Student: The target is a glutaredoxin-like protein from Pleosporomycetidae: MFRASSRLLQSRITFFTRSPCSLCDTAKTAVQNVRKERNFDYEEINVMGPGQEKWRDVYEFDTPVIHVDKASETSTSSAKLMHRFNETQVKKLLDEVEST

The starting antibody Fv, numbered sequentially along each chain, is: VH: QVQLQQSAAELARPGASVKMSCKASGYDFTDDDMHWVKQRPGQGLEWIGYILPSNGQTEYNQNFKDKTTLTADKSSSTAYMQLNSLTSEDSAVYYCARRNPGRRFSYWGQGTLVTVSA VL: DIVLTQSPASLAVSLGQRATISCRASESADKREGSQINWFQQTPGQPPKLLIYGTSNLESGVPARFSGSGSGTDFSLNIHPMEEDDTAMYFCQQIDYAHATFGGGTKLEIK

This is the structural model for those sequences.
């Protein structure tokens, strides 16, 4: 149940959102519920916010999006879920990233 | 220089299956959804579904859920669509299309013609 | 499910005049931004070509005589001035969180 992992190699979830966005609200709940069971670093980016032009250019109409990474940097090549996803899918993606 | 190259036309009998391909080049295949669209001769466009190649995530038009399977192979930058239990209603051109940022479908494959004849 | 209704089904327009094609959505698919509509041109034997995205944005390389407008459930494509190369089928498309729906199409010809 509890996974043994190094905190120096902790998985990271970057959550790309905007407001208003009902699917983003649902997805955020799913990610936060997974966070109750799993350890990962978490960052939330409002793609419509100031200084987020790079992410707005790619995700403005695709939110919610999550990236799962083992490093602090993230890119469009990261492991990701988009549009609609649930807790099971988030856990599966975490497992896949952590096993590599 | 984005290109989507689709596999050759298919001739099949009723009840058979066909699997067609869409090879992407000129962009990172894992960045964007790949969509599939059906067009019967002289008719409009029907959305089939998409696959997100980064993780295999799929969603389907309900009318195609039992008819189609979408897969992707990241190492070859190739998306696949399999059609099962073919009938004459499946005779159509099938397009792949990249949904690039901004909800745009700027890039389409040339289409794969499937002909189902009894 | 969202249904997109295009009208007219067929339209003939004199060279140099305005062609207007309508697309009506049965309901708004994305209430946070309102409905967003893409427009495509298709000539026989070719894949669809994107003209307009996000209701009113001109795709790169598309002539400025094409324009899109609308909001809510009512959208239109305008072509002015009409040219010979504009003879084609035209389709609207709505995208709701990656799900797509196409209108039935409009055949546009020179009168």
């Amino acid at each position: 149940m509890f996974r043994a992992s190094s905190r120096l190699l902790q998985s990271r979830i970057t959550f790309f959102t905007r407001s208003p966005c009902s699917l983003c609200d649902t997805a955020k709940t799913a990610v936060q519920n997974v966070r109750k069971e799993r350890n990962f670093d978490y960052e939330e980016i409002n793609v419509m916010g100031p200084g987020q032009e790079k992410w707005r250019d790619v995700y403005e109409f695709d939110t919610p999006v999550i990236h799962v990474d083992k490093a602090s940097e993230t890119s469009t090549s990261s492991a990701k879920l988009m549009h609609r996803f649930n807790e099971t899918q988030v856990k599966k993606l975490l497992d896949e990233v952590e096993s590599t | 220089q984005v290109q989507l190259q689709q596999s050759a036309a298919e001739l099949a009998r009723p009840g058979a299956s066909v699997k067609m391909s869409c090879k992407a080049s000129g962009y990172d295949f894992t960045d964007d959804d790949m969509h599939w669209v059906k067009q019967r001769p002289g008719q409009g466009l029907e959305w089939i579904g998409y696959i997100l190649p980064s993780n295999g995530q799929t969603e389907y038009n309900q009318n195609f859920k039992d008819k189609t399977t979408l897969t992707a192979d990241k190492s070859s930058s190739t998306a696949y669509m399999q059609l099962n239990s073919l009938t004459s209603e499946d005779s159509a051109v099938y397009y792949c299309a990249r949904r690039n940022p901004g909800r745009r479908f700027s890039y389409w494959g040339q289409g794969t013609l499937v002909t189902v004849s009894a | 499910d969202i249904v997109l209704t295009q009208s007219p089904a067929s339209l003939a327009v004199s060279l140099g005049q305005r062609a207007t094609i309508s697309c009506r959505a049965s309901e708004s698919a994305d209430k946070r931004e309102g409905s967003q509509i893409n427009w495509f041109q298709q000539t026989p034997g070719q894949p669809p070509k994107l003209l307009i995205y996000g209701t009113s944005n001109l795709e790169s390389g598309v002539p400025a005589r094409f324009s899109g407008s609308g909001s809510g459930t009512d959208f239109s494509l305008n072509i002015h001035p009409m040219e010979e190369d504009d003879t084609a089928m035209y389709f609207c498309q709505q995208i709701d969180y990656a799900h797509a729906t196409f209108g039935g199409g409009t055949k546009l010809e020179i009168k």

Tutor: All structures and binding changes here are computed, not measured.

Student: The first mutant has heavy-chain S to T at position 54 and E to H at 59. S54 grazes target S78 and K80, and E59 forms a salt bridge with target R84. Does it lose affinity?

Tutor: Yes, predicted affinity falls sharply, with no reliable pose. Losing the charge pair may matter, but the edits can't be separated.

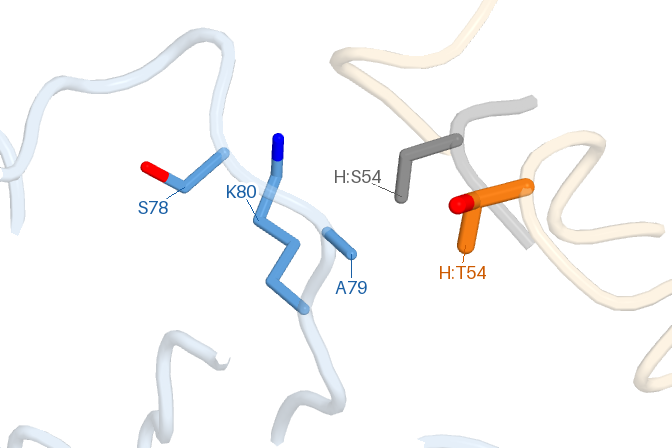
Heavy-chain S to T at 54 near target S78 and K80, with the old side chain gray, the new orange and the target blue. Here and below, any dashes link polar atoms that lie close in one sampled model; the text follows the consensus of the predictions, so the two can differ.

Student: Next come heavy-chain D to E at 31 and 33, S to V at 54 and N to D at 55. D31, D33 and N55 hydrogen-bond to target T76, H83 and the K80 backbone, respectively. Does this stick better?

Tutor: No, modelled binding is far worse, without a dependable pose. Disturbing several hydrogen bonds together may be too much.

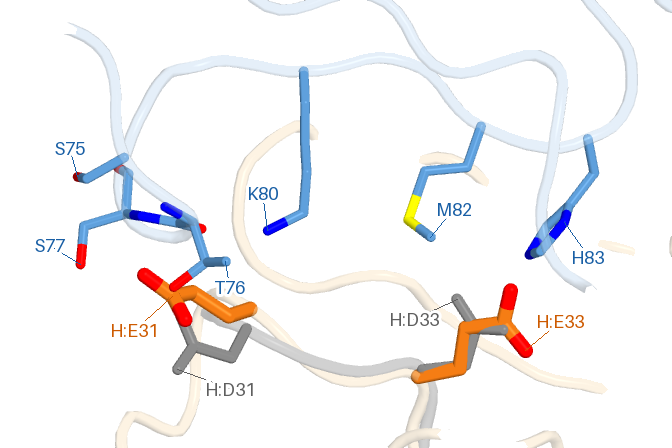
Heavy-chain D to E at 31 and 33 on the parent's pose, near target T76 and H83.

Student: Take those two D to E edits with heavy-chain R to E at 103 and light-chain A to E at 98. R103 packs against target F61 and bonds to its backbone; A98 touches target H83. Does it attach better?

Tutor: No, it is predicted to attach far less well and finds no clear placement. Added negative charge near target E60 and D62 could be responsible.

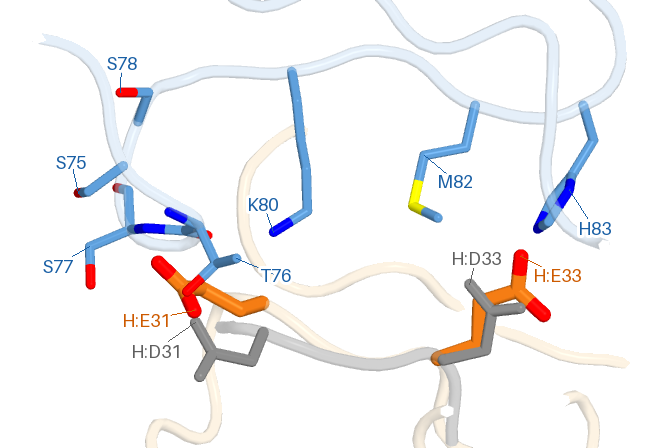
Heavy-chain D to E at 31 and 33, overlaid on the parent's pose beside target T76, K80 and H83.

Student: What about heavy-chain N to S at 55, which bonds to the target's K80 backbone, with light-chain R to Y at 32, which touches target C21 near R18? Is binding better?

Tutor: Yes, predicted binding rises greatly, making this the parent. S55 keeps the bond and adds packing on target L93, while heavy-chain Q57 meets target L81. Y32 has no steady contact, but a positive charge near R18 is gone. Either edit could explain the gain, which comes despite heavy-chain D28 losing its bond to target S77 and E59 its salt bridge.

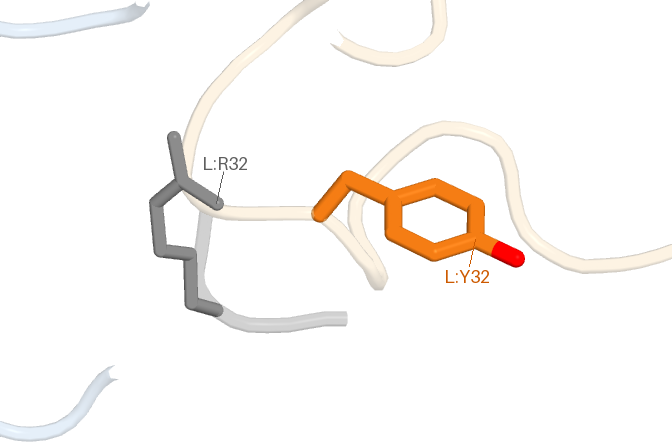
Light-chain R to Y at 32, with the old binder laid onto the new pose and no target residue close enough to draw.

Student: Now heavy-chain Y to S at 50, L to Y at 52 and R to K at 99, plus light-chain A to P at 98. Y50 skims target M82 and H83, L52 packs against K80 and M82, R99 engages D62 and H83, and A98 touches H83. Is affinity lost?

Tutor: Yes, heavily in the prediction, and the pose is uncertain. Lysine keeps the charge but may not match arginine's reach, though any edit could contribute.

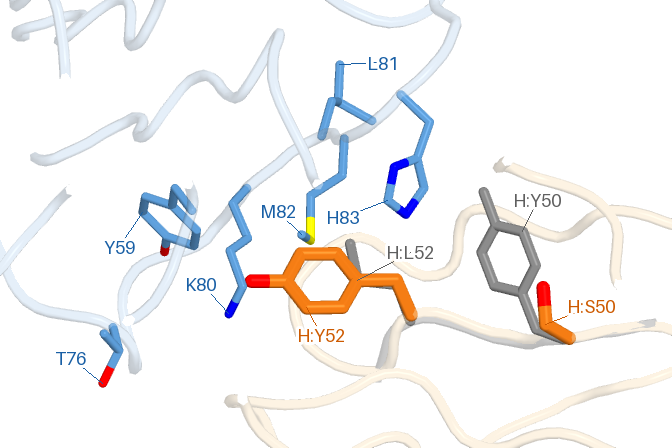
Heavy-chain L to Y at 52 and Y to S at 50 on the parent's pose, near target K80, M82 and H83.

Student: Consider heavy-chain D to N at 31, Y to I at 50, S to K at 55 and R to K at 103. D31 holds target T76 and K80, Y50 skims M82 and H83, S55 holds K80 and L93, and R103 holds F61. Does it stick better?

Tutor: No, computed binding is much worse, with no trustworthy pose to show why.

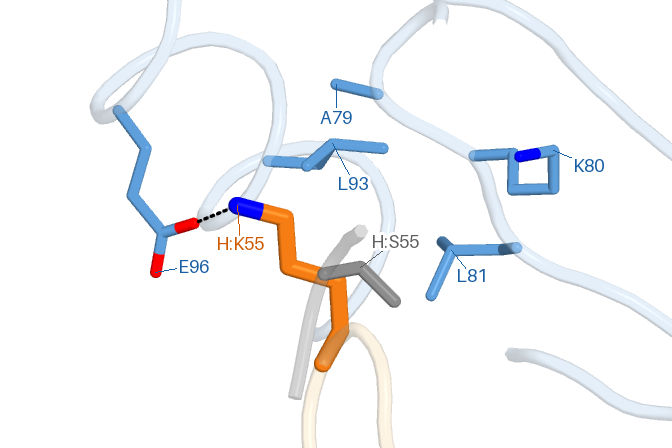
Heavy-chain S to K at 55 near target K80, L93 and E96.

Student: And heavy-chain D to Y at 28, which grazes target S77, with L to K at 52, which rests on target K80 and M82? Does it attach better?

Tutor: No, predicted attachment is far poorer and the pose unresolved. Lysine plausibly suits neither the positive K80 nor the greasy M82.

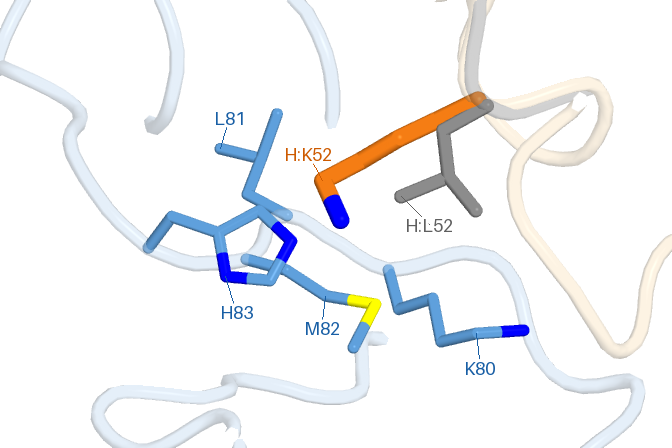
Heavy-chain L to K at 52 on the parent's pose, beside target K80 and M82.

Student: Heavy-chain S55 bonds to the target's K80 backbone and touches L93. Does S to W at 55 alone bind better?

Tutor: No, modelled binding is far worse. W55 packs against target L81, K92, L93 and E96 but loses the bond. Heavy-chain S54 gains backbone bonds and E59 regains its salt bridge, yet bulk apparently costs more than these repay.

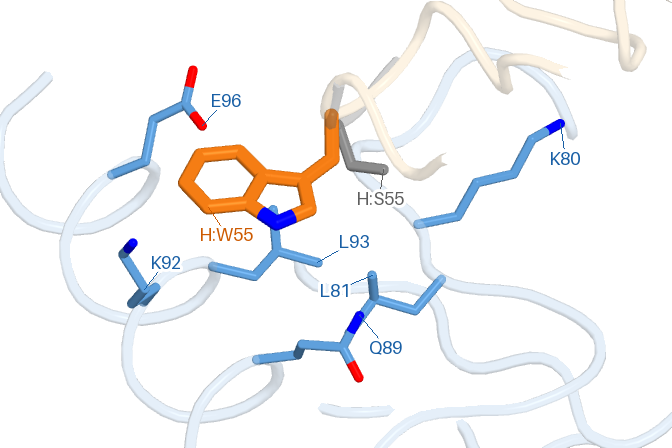
Heavy-chain S to W at 55 among target L81, K92, L93 and E96.

Student: Next are heavy-chain D to W at 31, Y to E at 50, E to Y at 59 and R to I at 99. D31 holds target T76 and K80, R99 pairs with D62, and the others brush M82, H83 and R84. Does affinity drop?

Tutor: Yes, steeply in the prediction, leaving no credible pose. Removing both the D31 and R99 polar side chains is a likely cause.

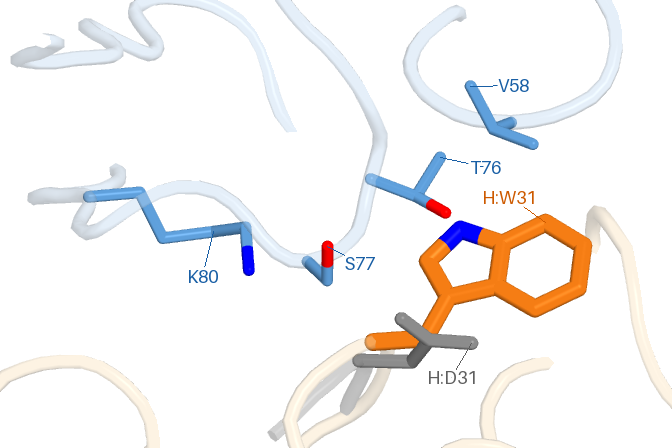
Heavy-chain D to W at 31 near target V58 and T76.

Student: Heavy-chain G102 only brushes target F61. Does G to K at 102 stick better?

Tutor: Yes, predicted binding improves, and this becomes the parent. K102 forms a salt bridge with target E60, suggesting that positive charge suits this acidic loop. Heavy-chain T30 and S54 gain bonds to the target backbone, while heavy-chain D33 and light-chain A98 let go of target H83.

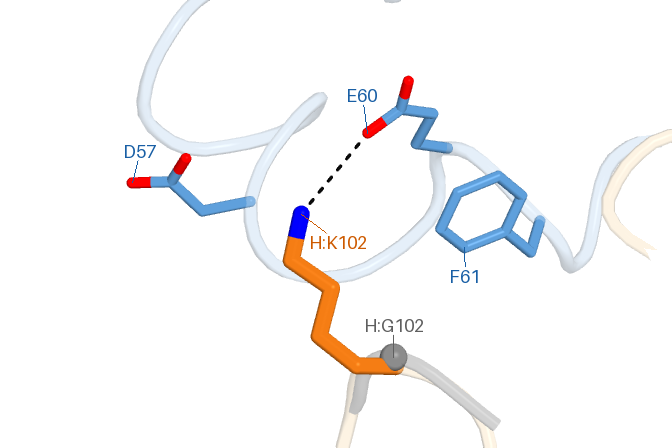
Heavy-chain G to K at 102 near target D57, E60 and F61.

Student: With heavy-chain D to N at 28, which grazes target S77, does it attach better?

Tutor: No, about as before in the model, so the parent stays. N28 is equally peripheral, and charge seems unimportant there.

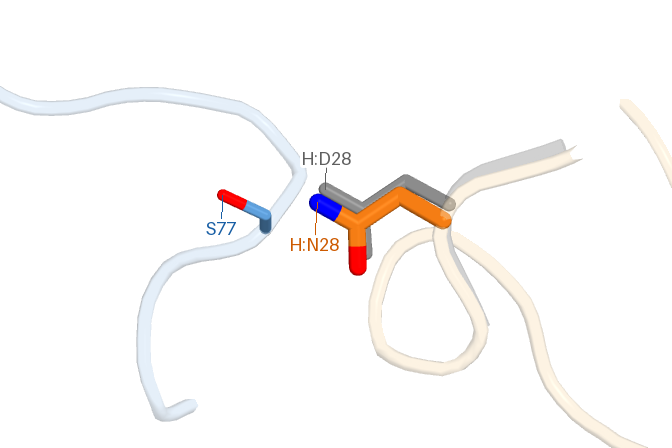
Heavy-chain D to N at 28 beside target S77.

Student: Does heavy-chain S to F at 55, the serine on target K80 and L93, bind better?

Tutor: No, it is predicted to bind worse. F55 touches the same target residues as tryptophan and likewise lacks the K80 bond. Heavy-chain T30 and D31 also lose bonds to target S77, so the ring may displace the neighboring loop.

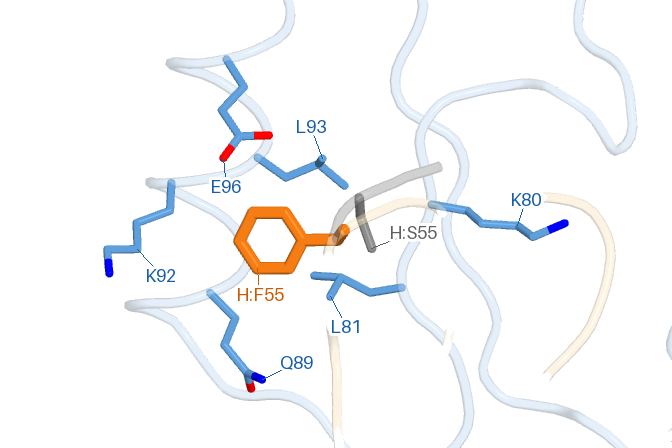
Heavy-chain S to F at 55 among target L81, K92, L93 and E96.

Student: Now heavy-chain S to D at 55, again the K80 contact, with light-chain Y to R at 97. Y97 packs against target L23, D62 and H83 and bonds to the T63 backbone. Is affinity lost?

Tutor: Yes, the computed loss is large. D55 touches only target L81, and R97 only L23. Both probably hurt, since each gives up a hydrogen bond.

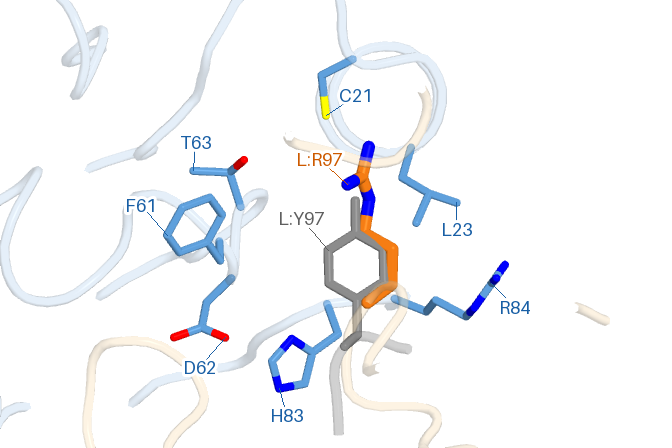
Light-chain Y to R at 97 near target L23, D62, T63 and H83.

Student: Suppose heavy-chain S to F at 55 comes with D to Y at 31, where aspartate bonds to target T76, S77 and K80. Does it stick better?

Tutor: No, predicted binding is far worse. F55 sits as before, while Y31 packs against target V58 and T76 without those bonds. The drop exceeds that of F55 alone, suggesting that D31 matters.

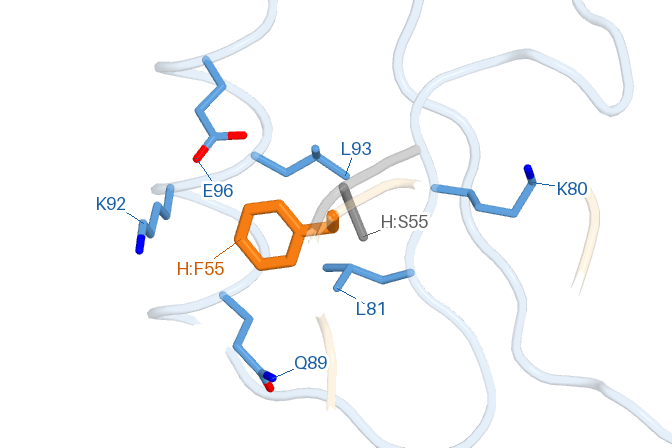
Heavy-chain S to F at 55 near target K80, L81 and L93.

Student: Take heavy-chain D to N at 28, T to L at 30, D to E at 33 and R to P at 103. D28 grazes target S77, T30 bonds to S77 and K80, D33 has no steady partner, and R103 holds F61. Does it attach better?

Tutor: Yes, it attaches better in the prediction and becomes the parent. L30 and P103 keep their packing on target S77 and F61, each shedding a hydrogen bond. E33 bonds to target H83, perhaps through its extra length, and light-chain Y32 meets target C21. N28 remains peripheral and was neutral alone; the other three can't be credited separately.

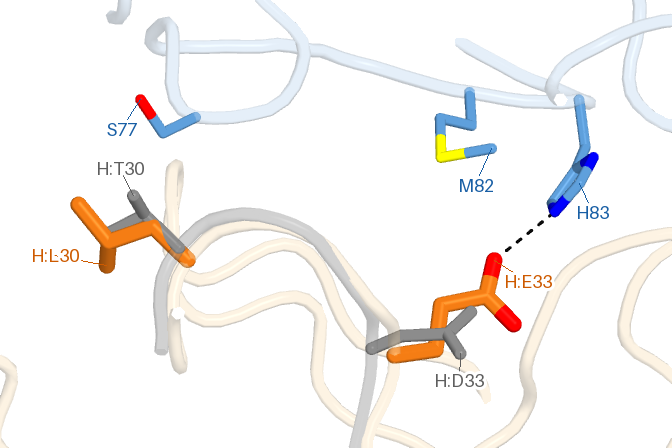
Heavy-chain T to L at 30 and D to E at 33 near target S77, M82 and H83.

Student: Next are heavy-chain Y to F at 50, L to V at 52 and S to D at 55, which line target K80 to H83, plus light-chain E to S at 33, which skims target R18 and F61. Does it bind better?

Tutor: No, modelled binding is far worse, with no settled pose. Valine may be too short, and aspartate may miss serine's bond.

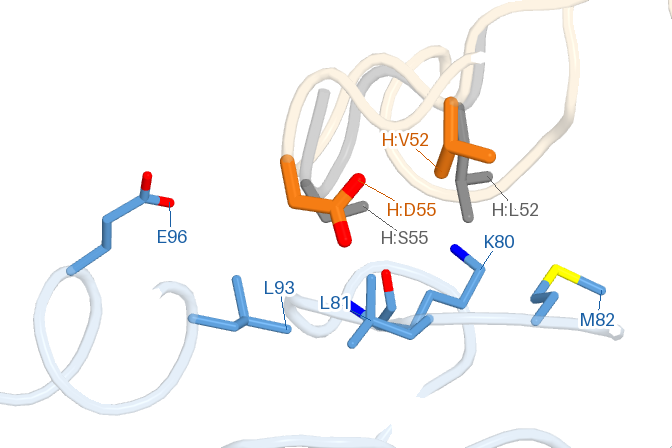
Heavy-chain S to D at 55 and L to V at 52 on the parent's pose, near target K80, M82 and L93.

Student: And heavy-chain E to Q at 33, S to A at 54, S to D at 55 and R to F at 99? E33 bonds to target H83, both serines to the K80 backbone, and R99 pairs with D62. Is affinity lost?

Tutor: Yes, predicted affinity falls greatly and the pose is unreliable, probably because several polar anchors go together.

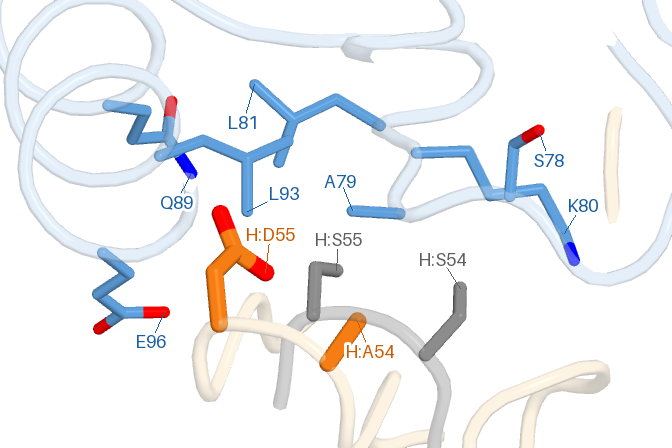
Heavy-chain S to D at 55 and S to A at 54 near target K80 and L93.

Student: Which design is best overall?

Tutor: The parent with heavy-chain N28, L30, E33, S55, K102 and P103 and light-chain Y32, predicted to bind far better than the start: VH: QVQLQQSAAELARPGASVKMSCKASGYNFLDDEMHWVKQRPGQGLEWIGYILPSSGQTEYNQNFKDKTTLTADKSSSTAYMQLNSLTSEDSAVYYCARRNPKPRFSYWGQGTLVTVSA VL: DIVLTQSPASLAVSLGQRATISCRASESADKYEGSQINWFQQTPGQPPKLLIYGTSNLESGVPARFSGSGSGTDFSLNIHPMEEDDTAMYFCQQIDYAHATFGGGTKLEIK

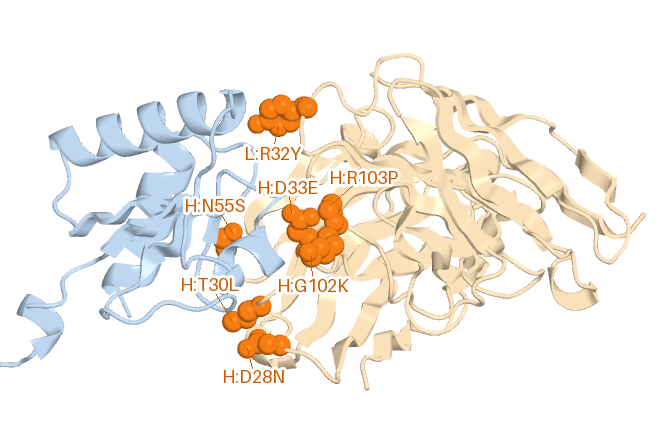
The final complex, target pale blue and binder pale orange, with changed side chains as orange spheres.

Student: What does this target want from a binder?

Tutor: The predictions favor hydrogen bonds to its backbone from S77 to R84, supplied by heavy-chain D31, S54, S55 and Q57. They favor heavy-chain E33 at target H83 and R99 at D62. Lysine at heavy-chain 102 also helps, though its E60 salt bridge is not a steady contact in the final model.

Nonpolar packing comes from heavy-chain L52 on target K80 and M82, heavy-chain P101 and P103 on V58 and F61, and light-chain Y97 on L23, D62 and H83.

Avoid large rings at heavy-chain 55 and probably 31. On weaker evidence from combined edits, also avoid aspartate at heavy-chain 55 and replacing heavy-chain L52, R99 or light-chain Y97.